Nanobody replacements against bacterial ribosomal protein bS16

Target, small ribosomal subunit protein bS16: MSVKLRLTRMGNKKRSFFRIVATNTASRRDGRPLEFLGYYNPQVSPADIKIDTDKVQKWMDLGAEMSDTVRSLMKQYAKKADA

Starting nanobody, numbered sequentially along the chain: QVQLQESGGGLVQAGGSLRLSCAASGGTSGILFMAWFRQAPGKAREFAAGILVADGDTDYEDSVKGRFTISRDNAKNTMYLQMNSLKPEDTAVYYCAAVDFNGGSKSSPNGVETYWGKGTQVTVSS

Structure prediction before any mutation:
Amino acid sequence: MSVKLRLTRMGNKKRSFFRIVATNTASRRDGRPLEFLGYYNPQVSPADIKIDTDKVQKWMDLGAEMSDTVRSLMKQYAKKADA
Amino acid sequence: QVQLQESGGGLVQAGGSLRLSCAASGGTSGILFMAWFRQAPGKAREFAAGILVADGDTDYEDSVKGRFTISRDNAKNTMYLQMNSLKPEDTAVYYCAAVDFNGGSKSSPNGVETYWGKGTQVTVSS
């Protein structure tokens, strides 16, 4: 089973809200995730982000691939970690 | 809760090298990103280098790119910063950081919580 951690956009280009999900890359494009991992809401200031790190680690331990978009999101908000 | 302990700081001549270590202990599960931040005298603490624990991907602040190398020993839960070609401008307290995206128990408005070590002084003389 090939699993990828990715963002899925909810809403539209002007009012985007994102779910972070684990998906089976071998399945159809119908968008049924294997598991919800968190969310990213850029519509608020500061942007609201939550990632269930235990679930992320679980899937990564099972061989999941992290998408460039999820990786970039983590880096962006980790670098803003200054008090 | 994770506890972080830095070591390896000290006084070094410009052009020299140092290797910092950060040992993580306690509640280390769920930490997906670790980093080094630094705070020069009279300045804000700023990002220097980071590593995504899940896949080992690295990131560097431009002024250290090519001179600093971050790495991690998964078996020891220890992160390293190899600092080469040091300049007086690198003088700072270097902090190990572990970043939690679970929204922790903190007042972070964006749900990102950072756990800090006590810091280790690096002084580069000309």

All structures and binding effects here are computed, and none of these nanobodies has been made or measured.

Mutant 1. Gly30Ser and Phe33Leu, both in CDR1, make the nanobody less likely to bind, by the model. Residue 30 loses its backbone hydrogen bond to the target's Thr53. Phe33 lies against the target's helical Lys75 and Ala78, whereas the smaller leucine keeps only Ala78. Either loss could matter, and the starting design remains the parent.

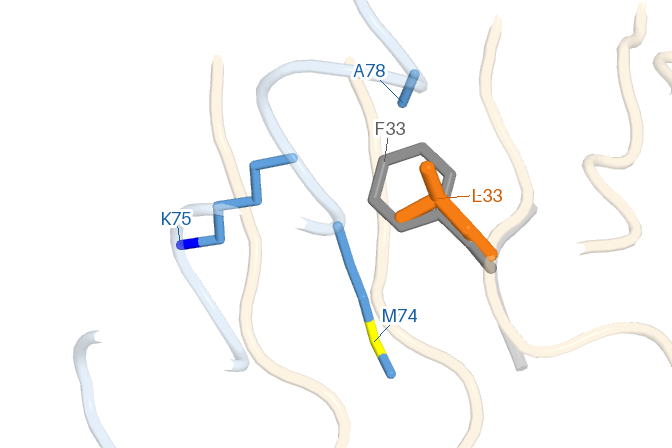
Phe33Leu beside the target's Met74, Lys75 and Ala78, with the old side chain in gray, the new one in orange and target residues in blue. Throughout, dashed lines are the polar contacts of just the one model drawn; some don't hold up in repeat predictions, and the text doesn't count them.

Mutant 2. Leu32Phe in CDR1 is predicted to destabilize the complex and is not kept. The ring touches the same target residues as the leucine, Thr53, Val56 and Met74, while the binder's Asn102 stops packing on Thr53. The extra bulk may disturb a site that leucine already fills.

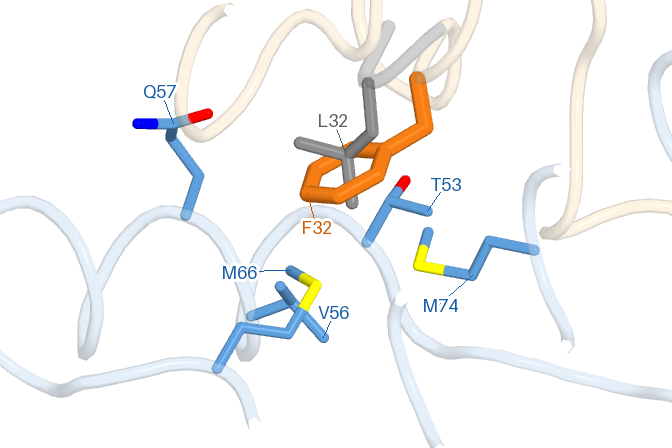
Leu32Phe with the target's Thr53, Val56 and Met74.

Mutant 3. With Asp55Glu in CDR2 and Phe101Asn in CDR3, the model finds binding much less likely. It cannot place the mutant reliably, so only the parent's contacts can be read. There, Asp55 forms a salt bridge with the target's Arg71, and Phe101 rests on the target's Ile49, Ile51, Met74, Tyr77 and Ala78. A small polar amide should suit that hydrophobic patch poorly, though the longer acid may also contribute. Both are dropped.

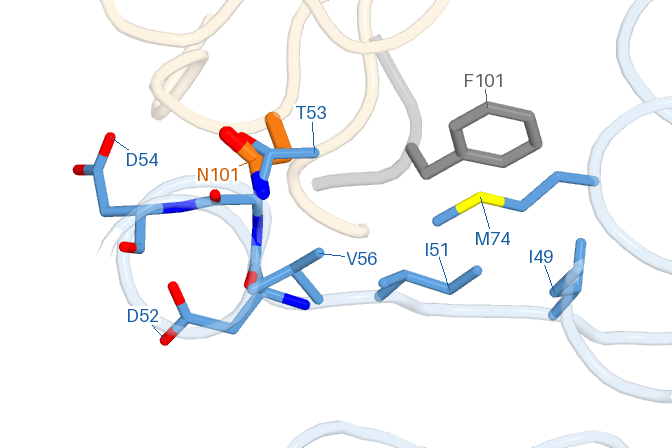
Phe101Asn laid onto the parent's pose, near the target's Ile49, Ile51 and Met74.

Mutant 4. Gly30Ser, now paired with Val112Ile in CDR3, is predicted to stabilize the complex. Ser30 keeps the backbone hydrogen bond to the target's Thr53. Val112 only grazes the target's Ile49 and Tyr77, and isoleucine, one carbon larger, packs against both. Better hydrophobic filling is a plausible cause, although neither replacement is tried alone. This mutant becomes the parent.

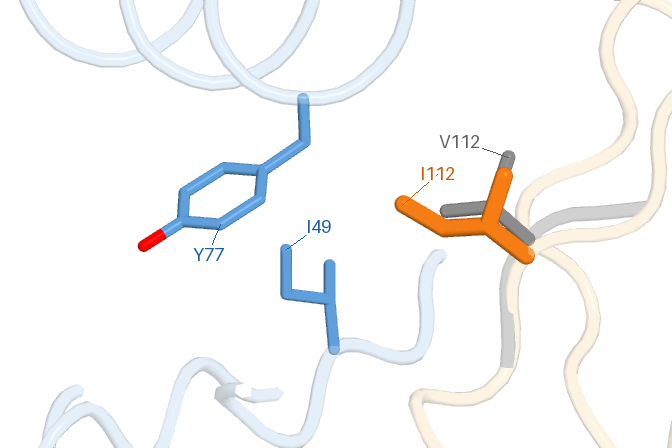
Val112Ile with the target's Ile49 and Tyr77.

Mutant 5. Leu52Ile in CDR2 and Glu113Tyr in CDR3 together destabilize the predicted complex greatly. Ile52 retains the leucine's contacts with the target's Arg71, Met74 and Lys75. Glu113 has no lasting contact, but tyrosine packs on the target's Ala78 and Ala81 and hydrogen-bonds to the Ala78 backbone. The binder's Val99 and Thr114 lose their hold on those alanines, so the ring may be displacing existing contacts. The parent stays.

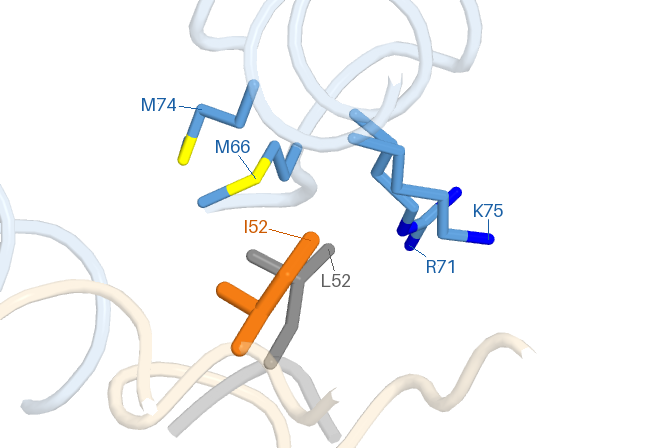
Leu52Ile with the target's Met66, Arg71, Met74 and Lys75.

Mutant 6. Glu113Tyr alone leaves the nanobody far less likely to bind, by the model, and is discarded. No dependable pose emerges to show why. The tyrosine is enough to cause a large loss, so mutant 5 says little against Leu52Ile.

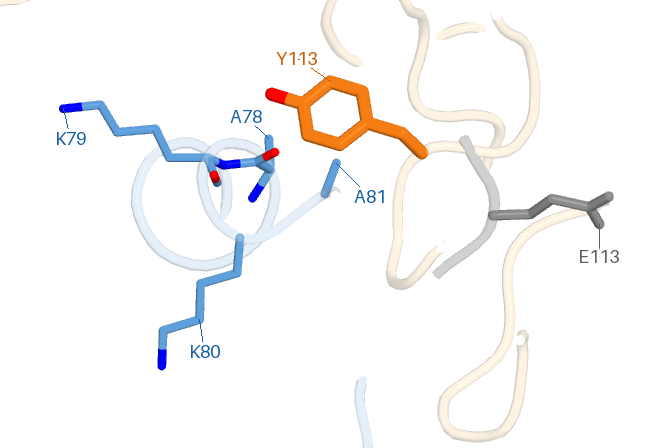
Glu113Tyr laid onto the parent's pose, near the target's Ala78, Lys79 and Ala81.

Mutant 7. The CDR3 pair Phe101Val and Ile112Thr is predicted to destabilize the complex severely. The binding pose is uncertain. In the parent, both side chains cover the hydrophobic surface around the target's Ile49, which a short valine and a polar threonine would probably leave partly bare. Neither is kept.

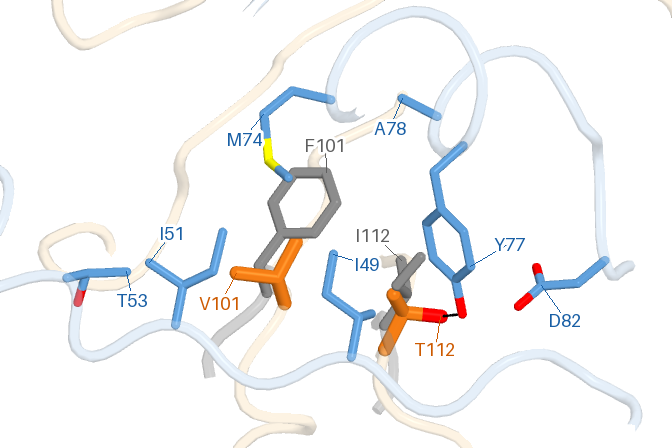
Phe101Val and Ile112Thr with the target's Ile49, Ile51, Met74, Tyr77 and Ala78.

Mutant 8. Combining Leu32Trp with Phe101Met makes binding much less likely in the model. Met101 touches only the target's Met74, giving up Ile49, Ile51, Ala78 and the backbone hydrogen bond with Ile51. Trp32 trades the target's Ile51 for Val56, and the binder's Ser30 loses its bond to Thr53. A flexible chain seems a poor substitute for the ring at 101, though the bulky tryptophan may share the blame. The parent is unchanged.

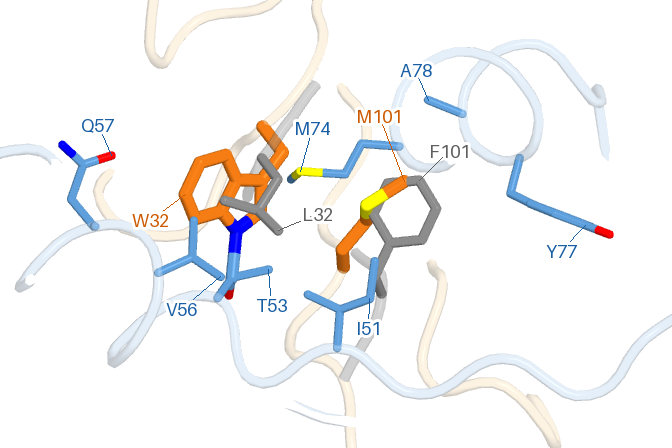
Phe101Met and Leu32Trp with the target's Ile51, Thr53, Val56 and Met74.

Mutant 9. Phe33Leu together with Asn102Asp in CDR3 is strongly destabilizing in the prediction. Leu33 shifts from the target's Lys75 to Met74 while keeping Ala78. Asn102 hydrogen-bonds to the side chain and backbone of the target's Thr53; aspartate loses those bonds and sits near the target's Asp52, which has the same charge. The two effects cannot be separated, and the pair is dropped.

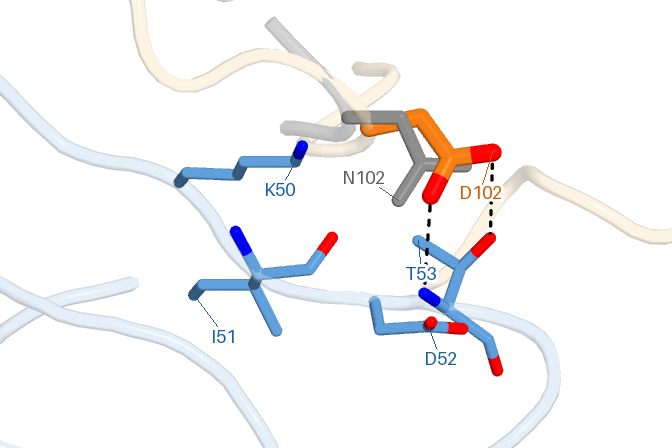
Asn102Asp with the target's Lys50, Ile51, Asp52 and Thr53.

Mutant 10. By the model, Asp100Lys and Gly111Leu in CDR3 make the nanobody far less likely to bind. Residue 100 has no stable target contact before or after, and residue 111 only brushes the target's Ile49 in either form. However, the binder's Phe101 loses its backbone hydrogen bond with the target's Ile51. Reversing a charge or replacing a flexible glycine may reshape the loop. The parent is retained.

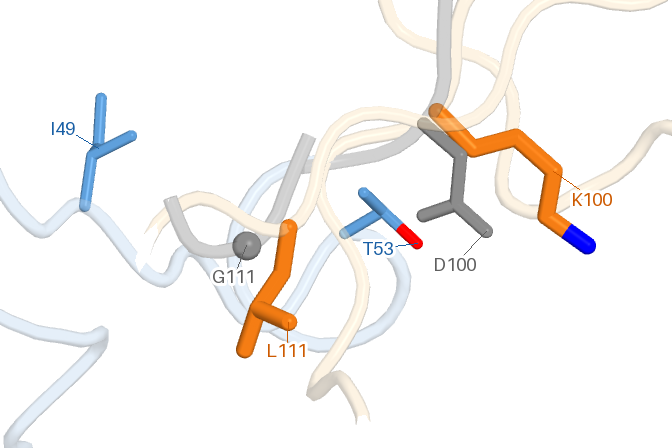
Gly111Leu and Asp100Lys with the target's Ile49 and Thr53.

Mutant 11. Ser30Glu leaves the predicted stability essentially unchanged. The hydrogen bond to the target's Thr53 persists, and because it comes from the binder's backbone, the side chain probably matters little. Ser30 stays in the parent.

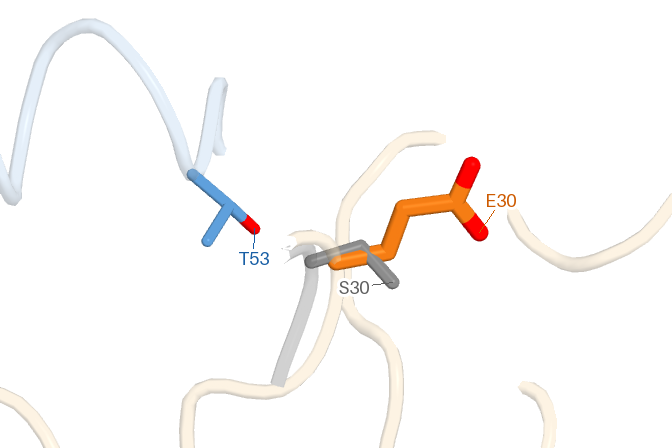
Ser30Glu with the target's Thr53.

Mutant 12. Ile31Val in CDR1, combined with Phe101Ile, is predicted to destabilize the complex markedly. Residue 31 gives up only a glancing contact with the target's Thr53. Ile101 still packs on the target's Ile51, but loses the backbone bond to it and no longer reaches Ile49, Met74 or Ala78. This larger loss suggests that position 101 needs the ring's breadth as well as its hydrophobicity. Both are set aside.

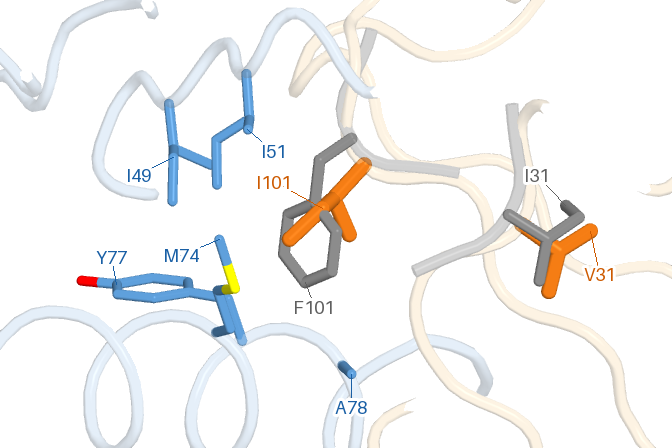
Phe101Ile and Ile31Val with the target's Ile49, Ile51, Met74 and Ala78.

Mutant 13. Asp59Ala in CDR2 makes the nanobody much less likely to bind, according to the model. Alanine still touches the target's Lys75 but loses both the packing and the salt bridge with Lys79. That charge pair appears important, and Asp59 is retained.

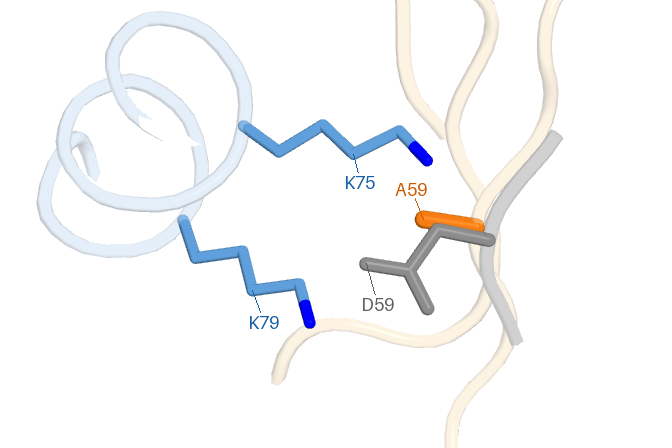
Asp59Ala with the target's Lys75 and Lys79.

Mutant 14. For Asp55Gln, the prediction is a large destabilization. The salt bridge with the target's Arg71 disappears, and the neutral glutamine rests on the target's Met60 instead. This packing apparently cannot make up for the charge pair, so the parent keeps Asp55.

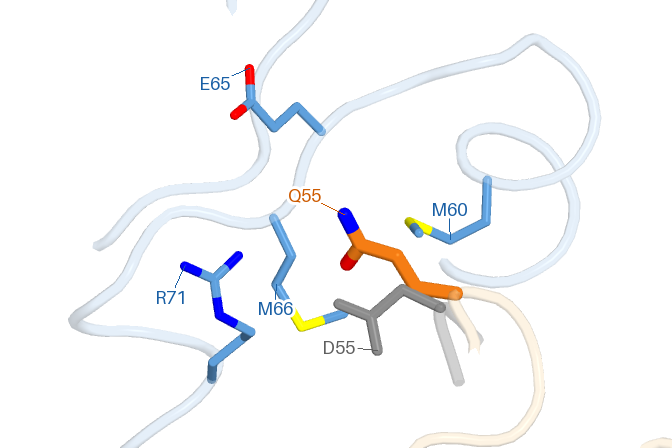
Asp55Gln with the target's Met60, Met66 and Arg71.

Mutant 15. Asp59Gln also makes binding far less likely in the model and is not adopted. The pose is too uncertain to give new contacts. Glutamine is polar but, like alanine, uncharged, which supports the inference that the target's Lys79 needs an acidic partner here.

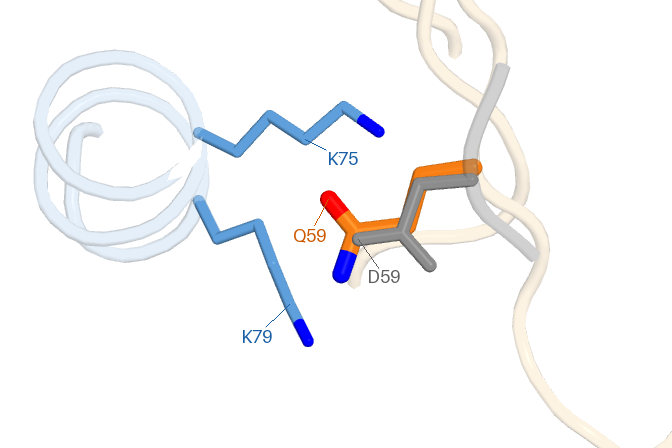
Asp59Gln with the target's Lys75 and Lys79.

Mutant 16. Asn102Glu is predicted to stabilize the complex. Glutamate preserves the hydrogen bonds to the side chain and backbone of the target's Thr53 and adds packing against it. It lies near the target's Asp52, as the aspartate of mutant 9 does, so like charge alone does not explain that earlier result. The longer chain may simply reach Thr53 better. This mutant is the new parent.

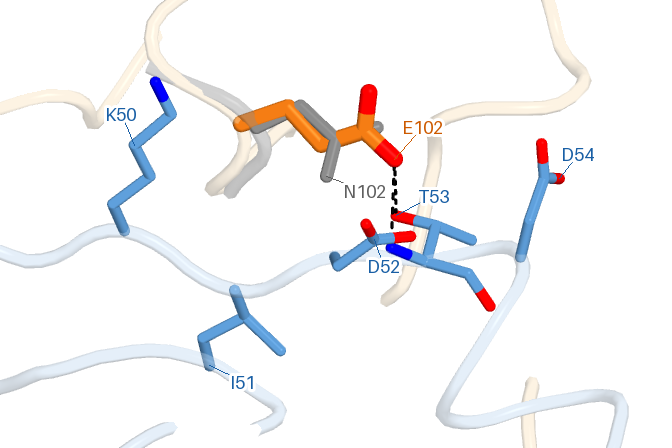
Asn102Glu with the target's Lys50, Asp52, Thr53 and Asp54.

Mutant 17. With Asp57Ser in CDR2, the nanobody is less likely to bind, by the model. A hydrogen bond replaces the salt bridge to the target's Lys75, and packing on the target's Arg71 is lost. The binder's Thr58 gains a backbone bond to Lys75, but these neutral contacts seem to be worth less than the charge pair. Asp57 stays.

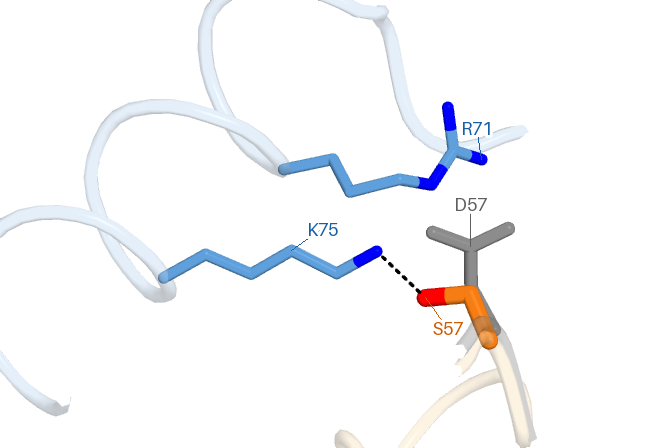
Asp57Ser with the target's Arg71 and Lys75.

Mutant 18. Ser30Arg and Phe33Ile destabilize the modelled complex and are not carried forward. Arg30 keeps the backbone bond to the target's Thr53, while Ile33 holds the target's Ala78 but exchanges Lys75 for Met74. Position 30 tolerates glutamate, and every smaller residue tried at 33 loses Lys75, so the missing ring is the likelier cause. An effect of the arginine's charge cannot be excluded.

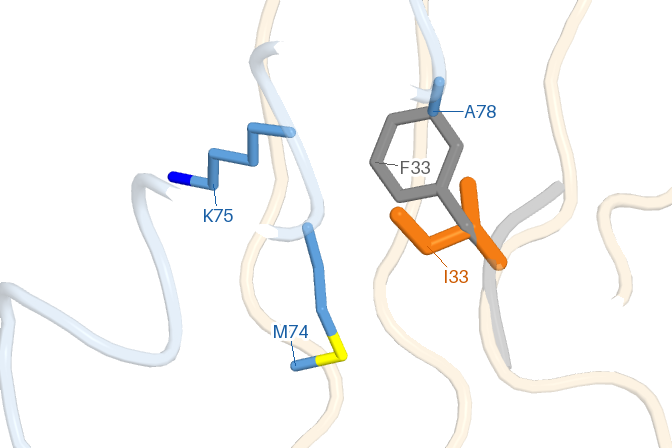
Phe33Ile with the target's Met74, Lys75 and Ala78.

Mutant 19. Leu52Ile with Glu102Val is predicted to stabilize the complex. Ile52 keeps the target's Arg71 and Met74 and trades Lys75 for Met66. Val102 gives up the bonds to the target's Thr53 and only skims Ile49 and Lys50, but it removes the negative charge near the target's Asp52. The binder's Asp100 now hydrogen-bonds to Thr53 and its Ala54 packs on the target's Met60, while Ile112 leaves Ile49. The gain may come from either replacement or from this rearrangement, and both are kept.

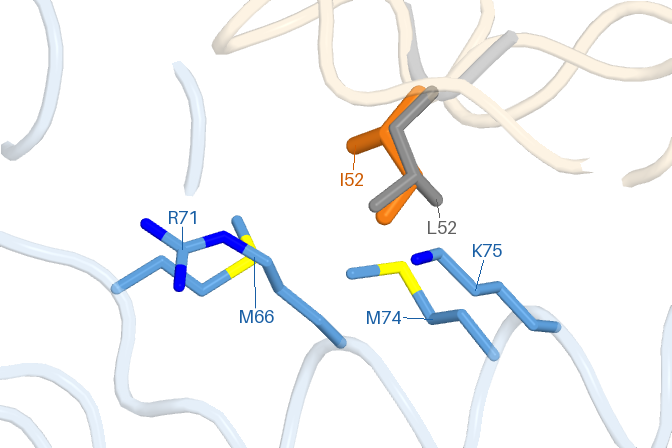
Leu52Ile with the target's Met66, Arg71, Met74 and Lys75.

Mutant 19 is the best design overall, differing from the start by Gly30Ser, Leu52Ile, Asn102Val and Val112Ile. The model finds it far more likely to bind than the starting nanobody and is confident in its interface, where Ser30 now hydrogen-bonds to the target's Asp54.

Final nanobody: QVQLQESGGGLVQAGGSLRLSCAASGGTSSILFMAWFRQAPGKAREFAAGIIVADGDTDYEDSVKGRFTISRDNAKNTMYLQMNSLKPEDTAVYYCAAVDFVGGSKSSPNGIETYWGKGTQVTVSS

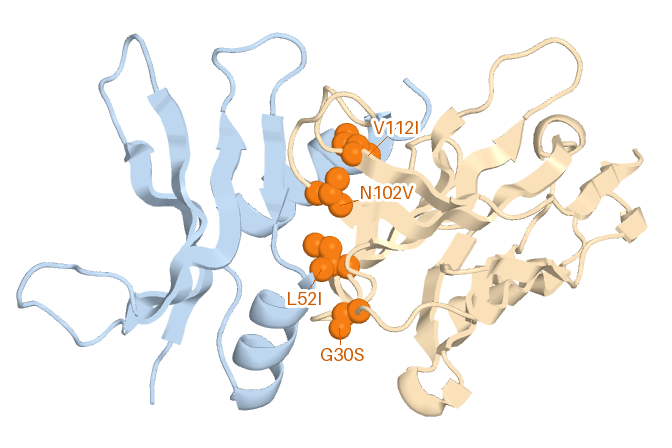
The whole final complex, with the target in pale blue, the nanobody in pale orange and the side chains that differ from the start as orange spheres.

Against bS16, the predictions favor a hydrophobic center bordered by acidic residues. The binder's Phe101 spans the target's Ile49 and Ile51 strand and its helical Met74, Tyr77 and Ala78, and pairs with the Ile51 backbone. Every mutant lacking this ring fares much worse in the model, though each also carries a second replacement. Around it, the favored binder residues are leucine at 32, phenylalanine at 33, and isoleucine at 52 and 112, with only the choice at 32 tested alone.

The clearest evidence concerns the binder's Asp55, Asp57 and Asp59, which pair with the target's Arg71, Lys75 and Lys79 respectively. Neutral replacements at each are predicted to weaken binding, most sharply at 55 and 59. Binder positions 30 and 102 are more permissive, accepting serine or glutamate at 30 and glutamate or valine at 102. The predictions argue against aromatic bulk at 32 and tyrosine at 113, and they suggest caution with CDR3 residues such as Asp100 and Gly111, which may support the loop even when they make little contact with the target.